The target was B3 domain-containing protein At5g57720-like isoform X1 from Salvia splendens, possibly a single domain of it.

Target sequence: MSSHYVPAHVIPAFSKHYSVYHDREFLDIPRKWVSRHGHRTPDSCTLELVNGLQWSVHLTKSRYVTWCFDGGWSEFVRGARIEPNDFLVFLYNGDGVFQVLRFNDQGWMPMRDLTSVEDLAMQLRRDGDTSSDDTGVER

Starting minibinder: MRSSSVSSFIELIIAFLEKRRRSSLRPSSSKGPLEQVFKLIVELAEENGVDFYFDSKQFREFLENQ

In silico complex, binder last:
């Protein structure tokens, strides 16, 4: 153990409801999660959806305010198409990697989150790609 | 940490959602499906070594309303 008691095989996790009024630019991490697991997280983190899409985010650590994801968070919100009142569950997989489960307010994961990156690329070609558009941020 | 344990936990949740999708022609409770997902996650977390934190006041209301 580095400096805090944590059971050896515990998966750290937390949830947030996405609020357009508070969570567009940064996302506060629950204080109890930070107290118990924060020492295990680096400043540079990755958010990964079930389908394997990833975004890099920065974790700002402060003793005066709640820790938050900030740099890269708004890109995640836009790229993953997070909607108001979406329910987000973060599962920490170590090495700064969080697996993110997103449920809409009806309790469903949008089909896009369940569609592989390869299948999404095929759908983009079929549905609207008349020429290559490399401004997308899927990767 | 066990990266396969996180993947296994996610697979349990997805299996539940798929089963609900296949059988859900009628509401199974008076509350919305999100409350069912939340309760499932809490129950699975207890069974699978997941230390799950959430905002207590809103989610206590979910728990009290089932």
């Amino acid at each position: 153990m580095s400096s805090h008691y944590v059971p050896a095989h515990v998966i750290p996790a937390f949830s947030k409801h996405y609020s357009v009024y508070h969570d567009r630019e940064f996302l506060d991490i629950p204080r109890k999660w930070v107290s118990r697991h924060g020492h295990r997280t680096p400043d540079s983190c990755t958010l990964e959806l079930v389908n394997g899409l990833q975004w890099s985010v920065h974790l700002t650590k402060s003793r005066y305010v709640t820790w938050c994801f900030d740099g890269g968070w708004s890109e995640f919100v836009r790229g993953a198409r997070i909607e108001p009142n979406d329910f987000l569950v973060f599962l920490y997989n170590g090495d700064g990697v969080f697996q993110v489960l997103r449920f809409n307010d009806q309790g469903w994961m949008p089909m896009r989150d369940l569609t592989s990156v390869e299948d999404l690329a095929m759908q983009l070609r079929r549905d609207g790609d008349t020429s290559s558009d490399d401004t997308g941020v899927e990767r | 940490m066990r990266s396969s344990s996180v993947s296994s936990f996610i697979e349990l949740i997805i299996a539940f959602l798929e089963k609900r999708r296949r059988s859900s022609l009628r509401p199974s409770s008076s509350k919305g499906p999100l409350e069912q997902v939340f309760k499932l996650i809490v129950e699975l977390a207890e069974e699978n070594g997941v230390d799950f934190y959430f905002d207590s006041k809103q989610f206590r209301e979910f728990l009290e309303n089932q």

All structures, and every verdict on whether binding rose, fell or held steady, came from computation rather than measurement.

## Mutant 1: I10L

I10L was predicted to weaken binding greatly, so the starting design remained the current lead. In the binder's first helix, leucine lay against the same target residues as isoleucine: L91, Q99 and L101. The contacts did not explain the loss, though the site may prefer isoleucine's branching close to the backbone.

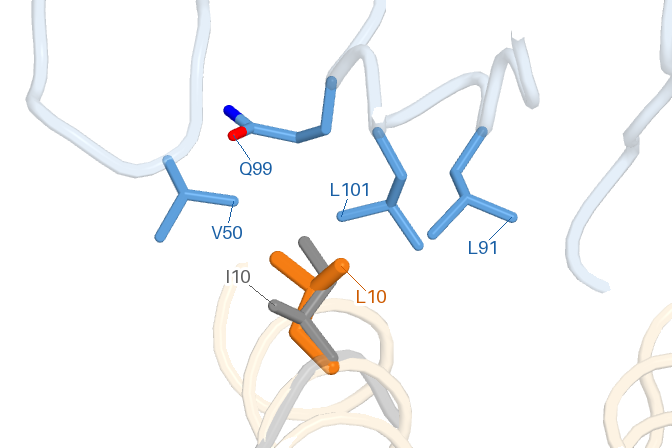
I10L beside target V50, L91, Q99 and L101, with the old side chain gray, the new one orange and target residues blue. Dashes in these pictures mark polar contacts in a single prediction; the description keeps to bonds found in a majority of the models.

## Mutant 2: F38Q+F54H

F38Q+F54H left predicted binding essentially unchanged and was not kept. In the second helix, F38 had only grazed target F87, whereas glutamine rested against it and hydrogen-bonded to target H17. Loop position 54 skimmed target S15 with either side chain. Binder F59 lost contact with target F87, perhaps offsetting any gain.

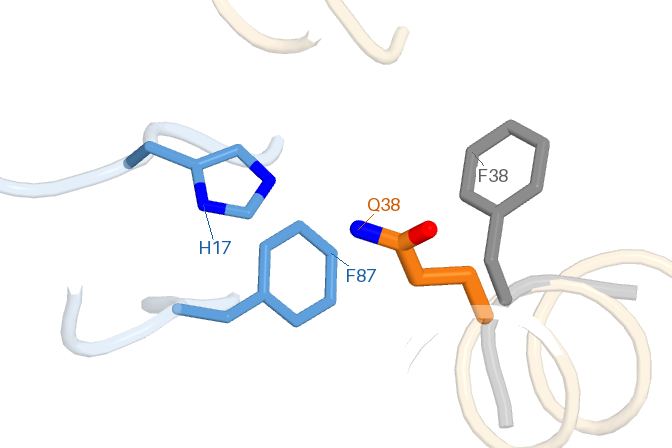
F38Q with target H17 and F87.

## Mutant 3: I13V+R21N

I13V+R21N was expected neither to help nor to hurt, and the current lead stayed. Both positions lay in the first helix. The smaller valine loosened contact with target F103 and brushed L101, while asparagine still met target W108, suggesting that this contact did not require arginine.

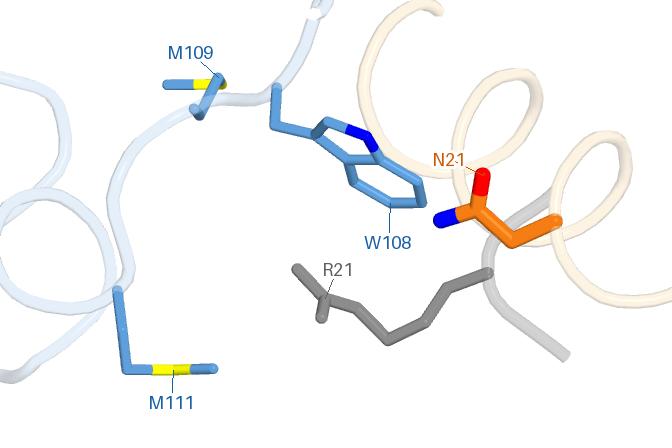
R21N with target W108, M109 and M111.

## Mutant 4: F9Q+R20L

By the model, F9Q+R20L was far less likely to bind, and it was dropped. In the first helix, F9 had leaned on target L91; glutamine met target I11 instead. R20 had hydrogen-bonded to the target's G107 backbone and lain against W108, but leucine, whose side chain cannot hydrogen-bond, found no stable partner. The binder also shifted on the target. Either mutation could have been responsible.

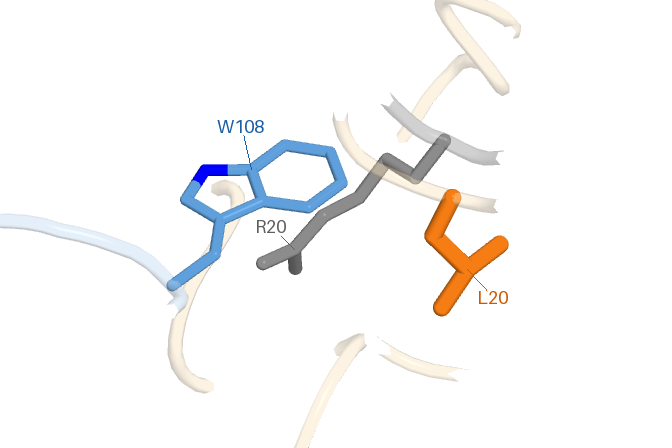
R20L near target W108, with the old binder overlaid on the new pose.

## Mutant 5: V37L+G49N

V37L+G49N was predicted to strengthen binding and became the current lead. In the second helix, leucine kept valine's contacts with target F103 and G107. In the loop before the binder's strand, asparagine preserved glycine's backbone hydrogen bond to target I11 and added contact with V10. That extra surface, or leucine's greater bulk and helix preference, may have helped, but neither mutation was tested alone.

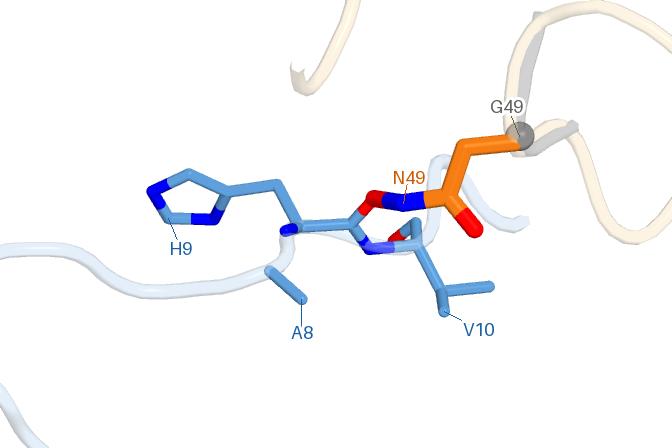
G49N with target A8, H9 and V10.

## Mutant 6: V50I

Added to that design, V50I was expected to help, and this mutant became the current lead. Valine in the binder's strand had touched target I11; isoleucine also reached L91. The extra carbon probably filled hydrophobic space while retaining the branched shape that suits strands. Elsewhere, binder I14 gained contact with target L114.

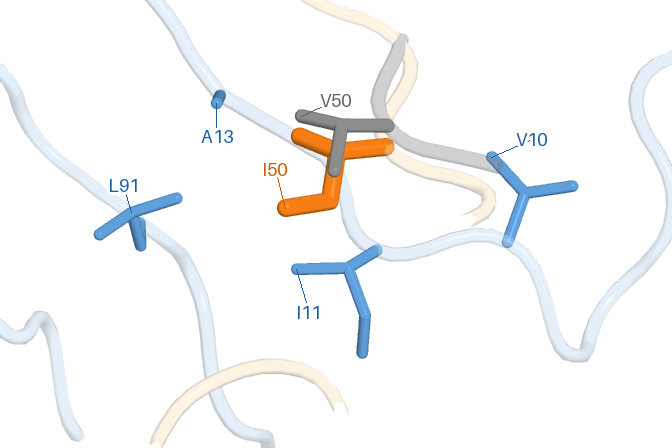
Binder V50I with target V10, I11, A13 and L91.

## Mutant 7: S5A

The model rated S5A less likely to bind, and it was set aside. In the first helix, serine and alanine both made only glancing contact with target I11. New contacts appeared elsewhere, including a hydrogen bond from binder Q58 to the target's H17 backbone, so the interface offered no clear reason for the decline.

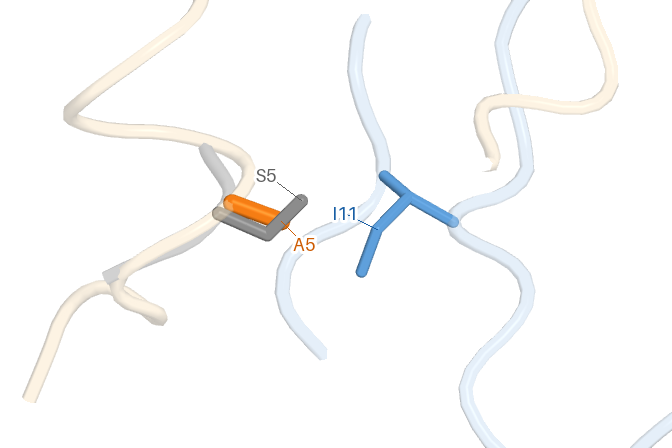
S5A beside target I11.

## Mutant 8: R2I+F38H

R2I+F38H was expected to hurt badly and was rejected. Near the binder's N-terminus, R2 had no lasting partner, and isoleucine just reached target N93. F38, by now nestled against target F87, V89 and F103 in the current lead, lost them all on becoming histidine. Binder F62 also parted from target F87.

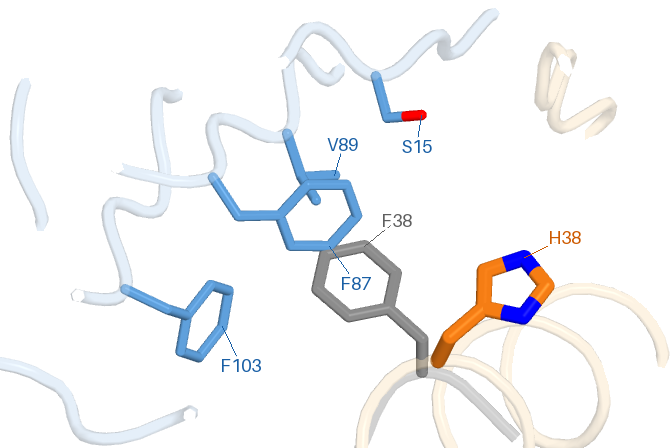
F38H with target S15, F87, V89 and F103.

## Mutant 9: F38H

F38H alone was also predicted to weaken binding sharply and was not kept, showing that it sufficed for a large loss without R2I. The smaller, more polar ring again failed to engage the hydrophobic patch, and binder F59 and F62 both left target F87. Glutamine had been tolerated here in mutant 2, but in a design where F38 was barely engaged, and with a hydrogen bond of its own. The cost therefore seemed to depend on both the replacement and its surroundings.

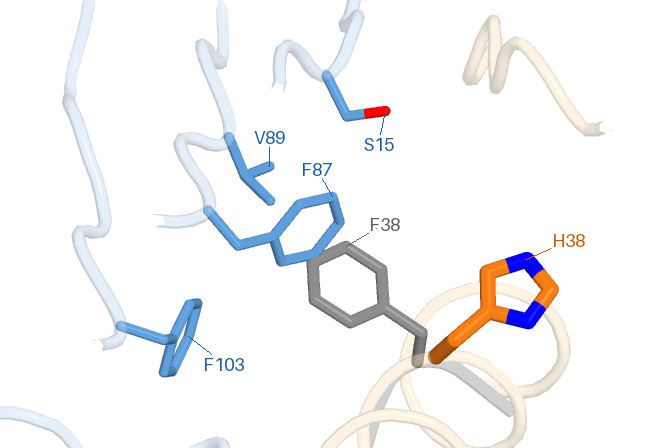
F38H alone, with target S15, F87, V89 and F103.

## Mutant 10: F9E

F9E was far less likely to bind, by the model, and was discarded. Phenylalanine had covered target L91, but with glutamate the binder could not be placed reliably, so its contacts were unknown. Burying a charge against leucine would probably be costly. Together with mutant 4, this suggested that position 9 needed a hydrophobic side chain.

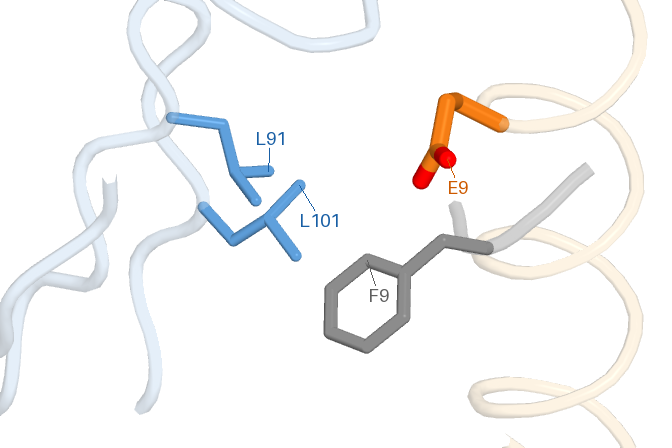
F9E near target L91 and L101, with the mutant overlaid on the earlier design's pose.

## Mutant 11: S30K

Predicted binding held steady with S30K, which was not carried forward. Serine and lysine alike only brushed target D105 and Q106 from a binder loop. The new positive charge formed no salt bridge with D105, consistent with a peripheral position.

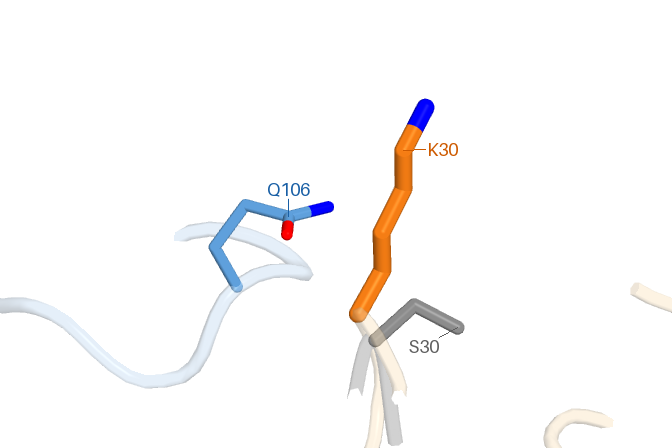
S30K beside target Q106.

## Mutant 12: Y53V

A large drop in binding was predicted for Y53V, leaving the current lead in place. Valine kept the strand's backbone hydrogen bonds to target A13 and S15 and its contacts with F14 and K32, but exchanged P30 for W33. Binder F38 also lost target V89 and F103. Strand pairing alone was apparently insufficient, and tyrosine's broad ring may have helped seat the binder.

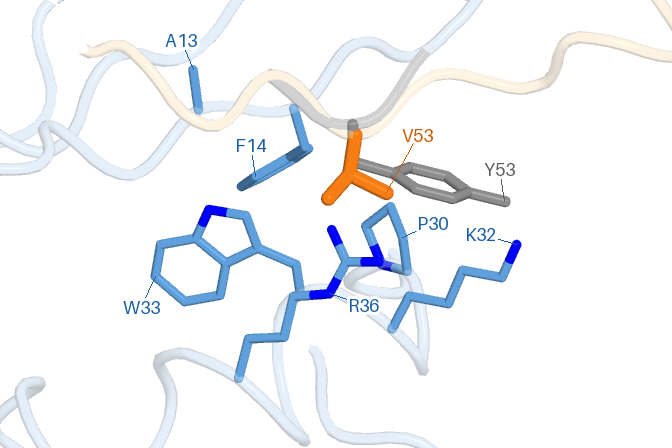
Y53V with target A13, F14, P30, K32, W33 and R36.

## Mutant 13: R2I+F59L

R2I+F59L was expected to hurt considerably and was dropped. Isoleucine again only skimmed target N93. In the third helix, F59 had rested against target F87, which leucine scarcely reached, and binder F38 and Y53 lost some of their packing. Losing the aromatic pairing was a plausible cause, although a contribution from R2I could not be excluded.

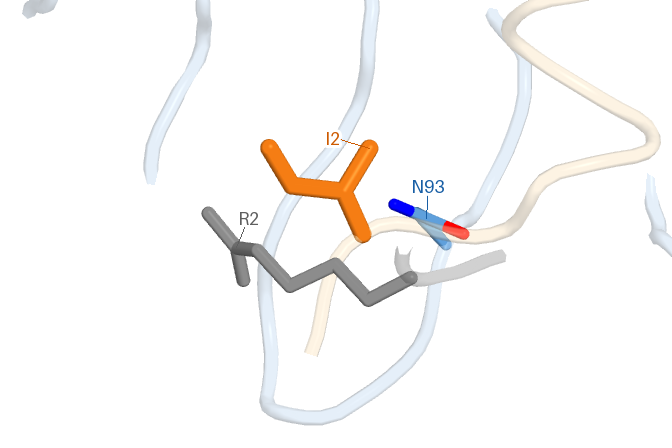
R2I near target N93.

## Mutant 14: A15T+Q58G

The model judged A15T+Q58G much less likely to bind, so it was not adopted. Neither original residue had a consistent target contact; threonine gained none, and glycine merely grazed target H17. Both replacements suit helices less well and may have unsettled the first and third helices. This could explain why binder F38 lost target V89 and F103.

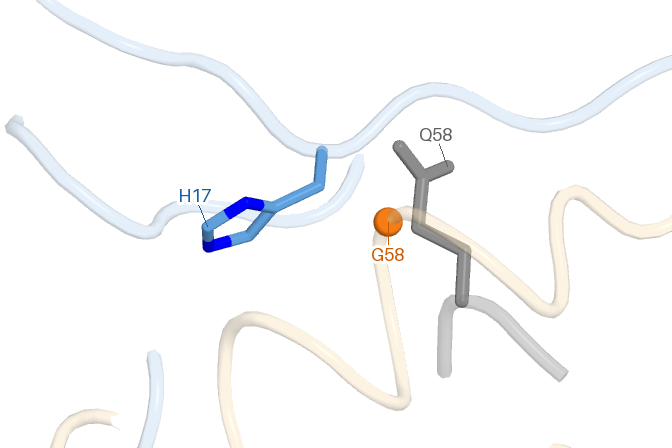
Q58G near target H17.

## Mutant 15: I14L+A15T

I14L+A15T was predicted to weaken binding markedly and was rejected. In the first helix, I14 had fitted against target V50 and L114, whereas leucine met M109 instead. T15 again made no stable contact, and binder F38 again lost target V89 and F103. A15T appeared in both this mutant and the last, making it a suspect, but it was never isolated.

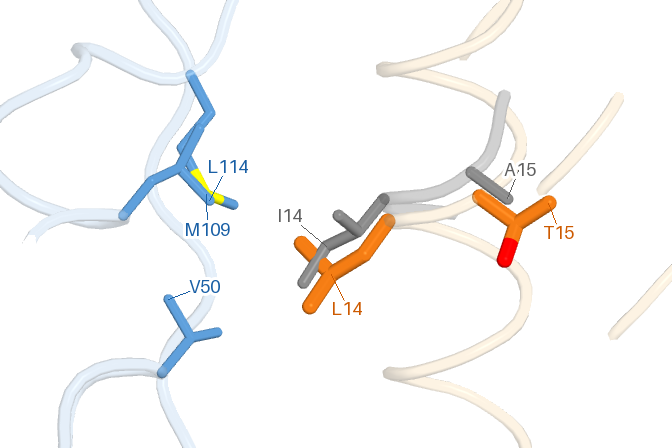
I14L+A15T with target V50, M109 and L114.

## Mutant 16: V6I+Y53V

V6I+Y53V was expected to hurt, and the current lead was retained. In the first helix, isoleucine kept valine's partners: target I11, L91, N93 and Q99. V53 preserved the strand pairing and met target K32 and W33, but lacked tyrosine's contacts with F14 and P30. The predicted loss was smaller than for Y53V alone, hinting that V6I compensated partly, though the contacts did not show how.

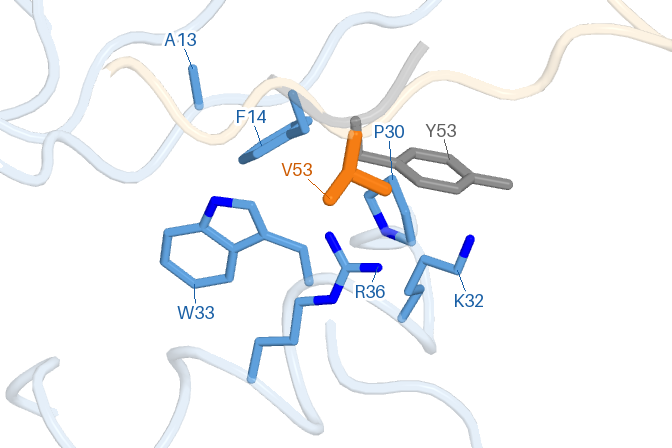
Y53V in the double mutant, with target A13, F14, P30, K32, W33 and R36.

## The final design

The best design was mutant 6, carrying V37L+G49N+V50I. It was predicted to bind far better than the starting design, with a confidently modelled interface.

Final sequence: MRSSSVSSFIELIIAFLEKRRRSSLRPSSSKGPLEQLFKLIVELAEENNIDFYFDSKQFREFLENQ

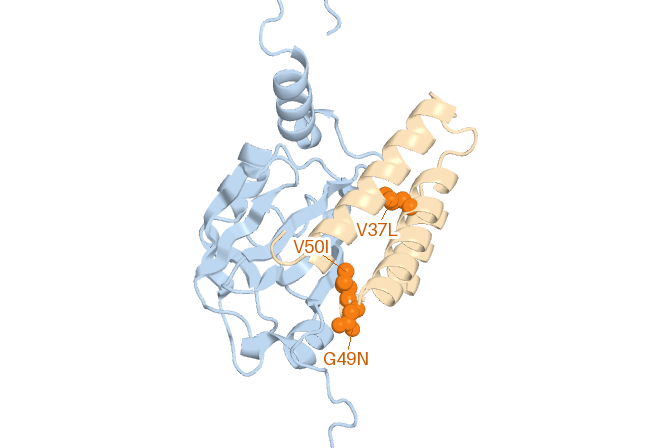
The final complex, with the target pale blue, the binder pale orange and side chains that differ from the start as orange spheres.

## What the target wanted

The predictions favored a binder strand paired with the target's backbone at I11, A13 and S15, flanked by closely fitted hydrophobic side chains. Along that strand, they preferred isoleucine at binder position 50, reaching target L91, and a large aromatic at 53. Binder D51, never varied, added a salt bridge to target R36 and a hydrogen bond to H37.

On the helices, the model favored F9 and I10 against target L91, and F38 against target F87, V89 and F103. L37 and N49 were favored as a pair. Evidence for keeping binder I14, F59 and the hydrogen-bonding R20 came only from double mutants. Positions 13, 21, 30 and 54 tolerated the replacements tried.

The predictions argued against a charge at position 9, histidine at 38, valine at 53 and probably poor helix formers even away from the contact surface. They also warned against assuming that small changes were safe: I10L and S5A kept their contacts, yet both lowered predicted binding.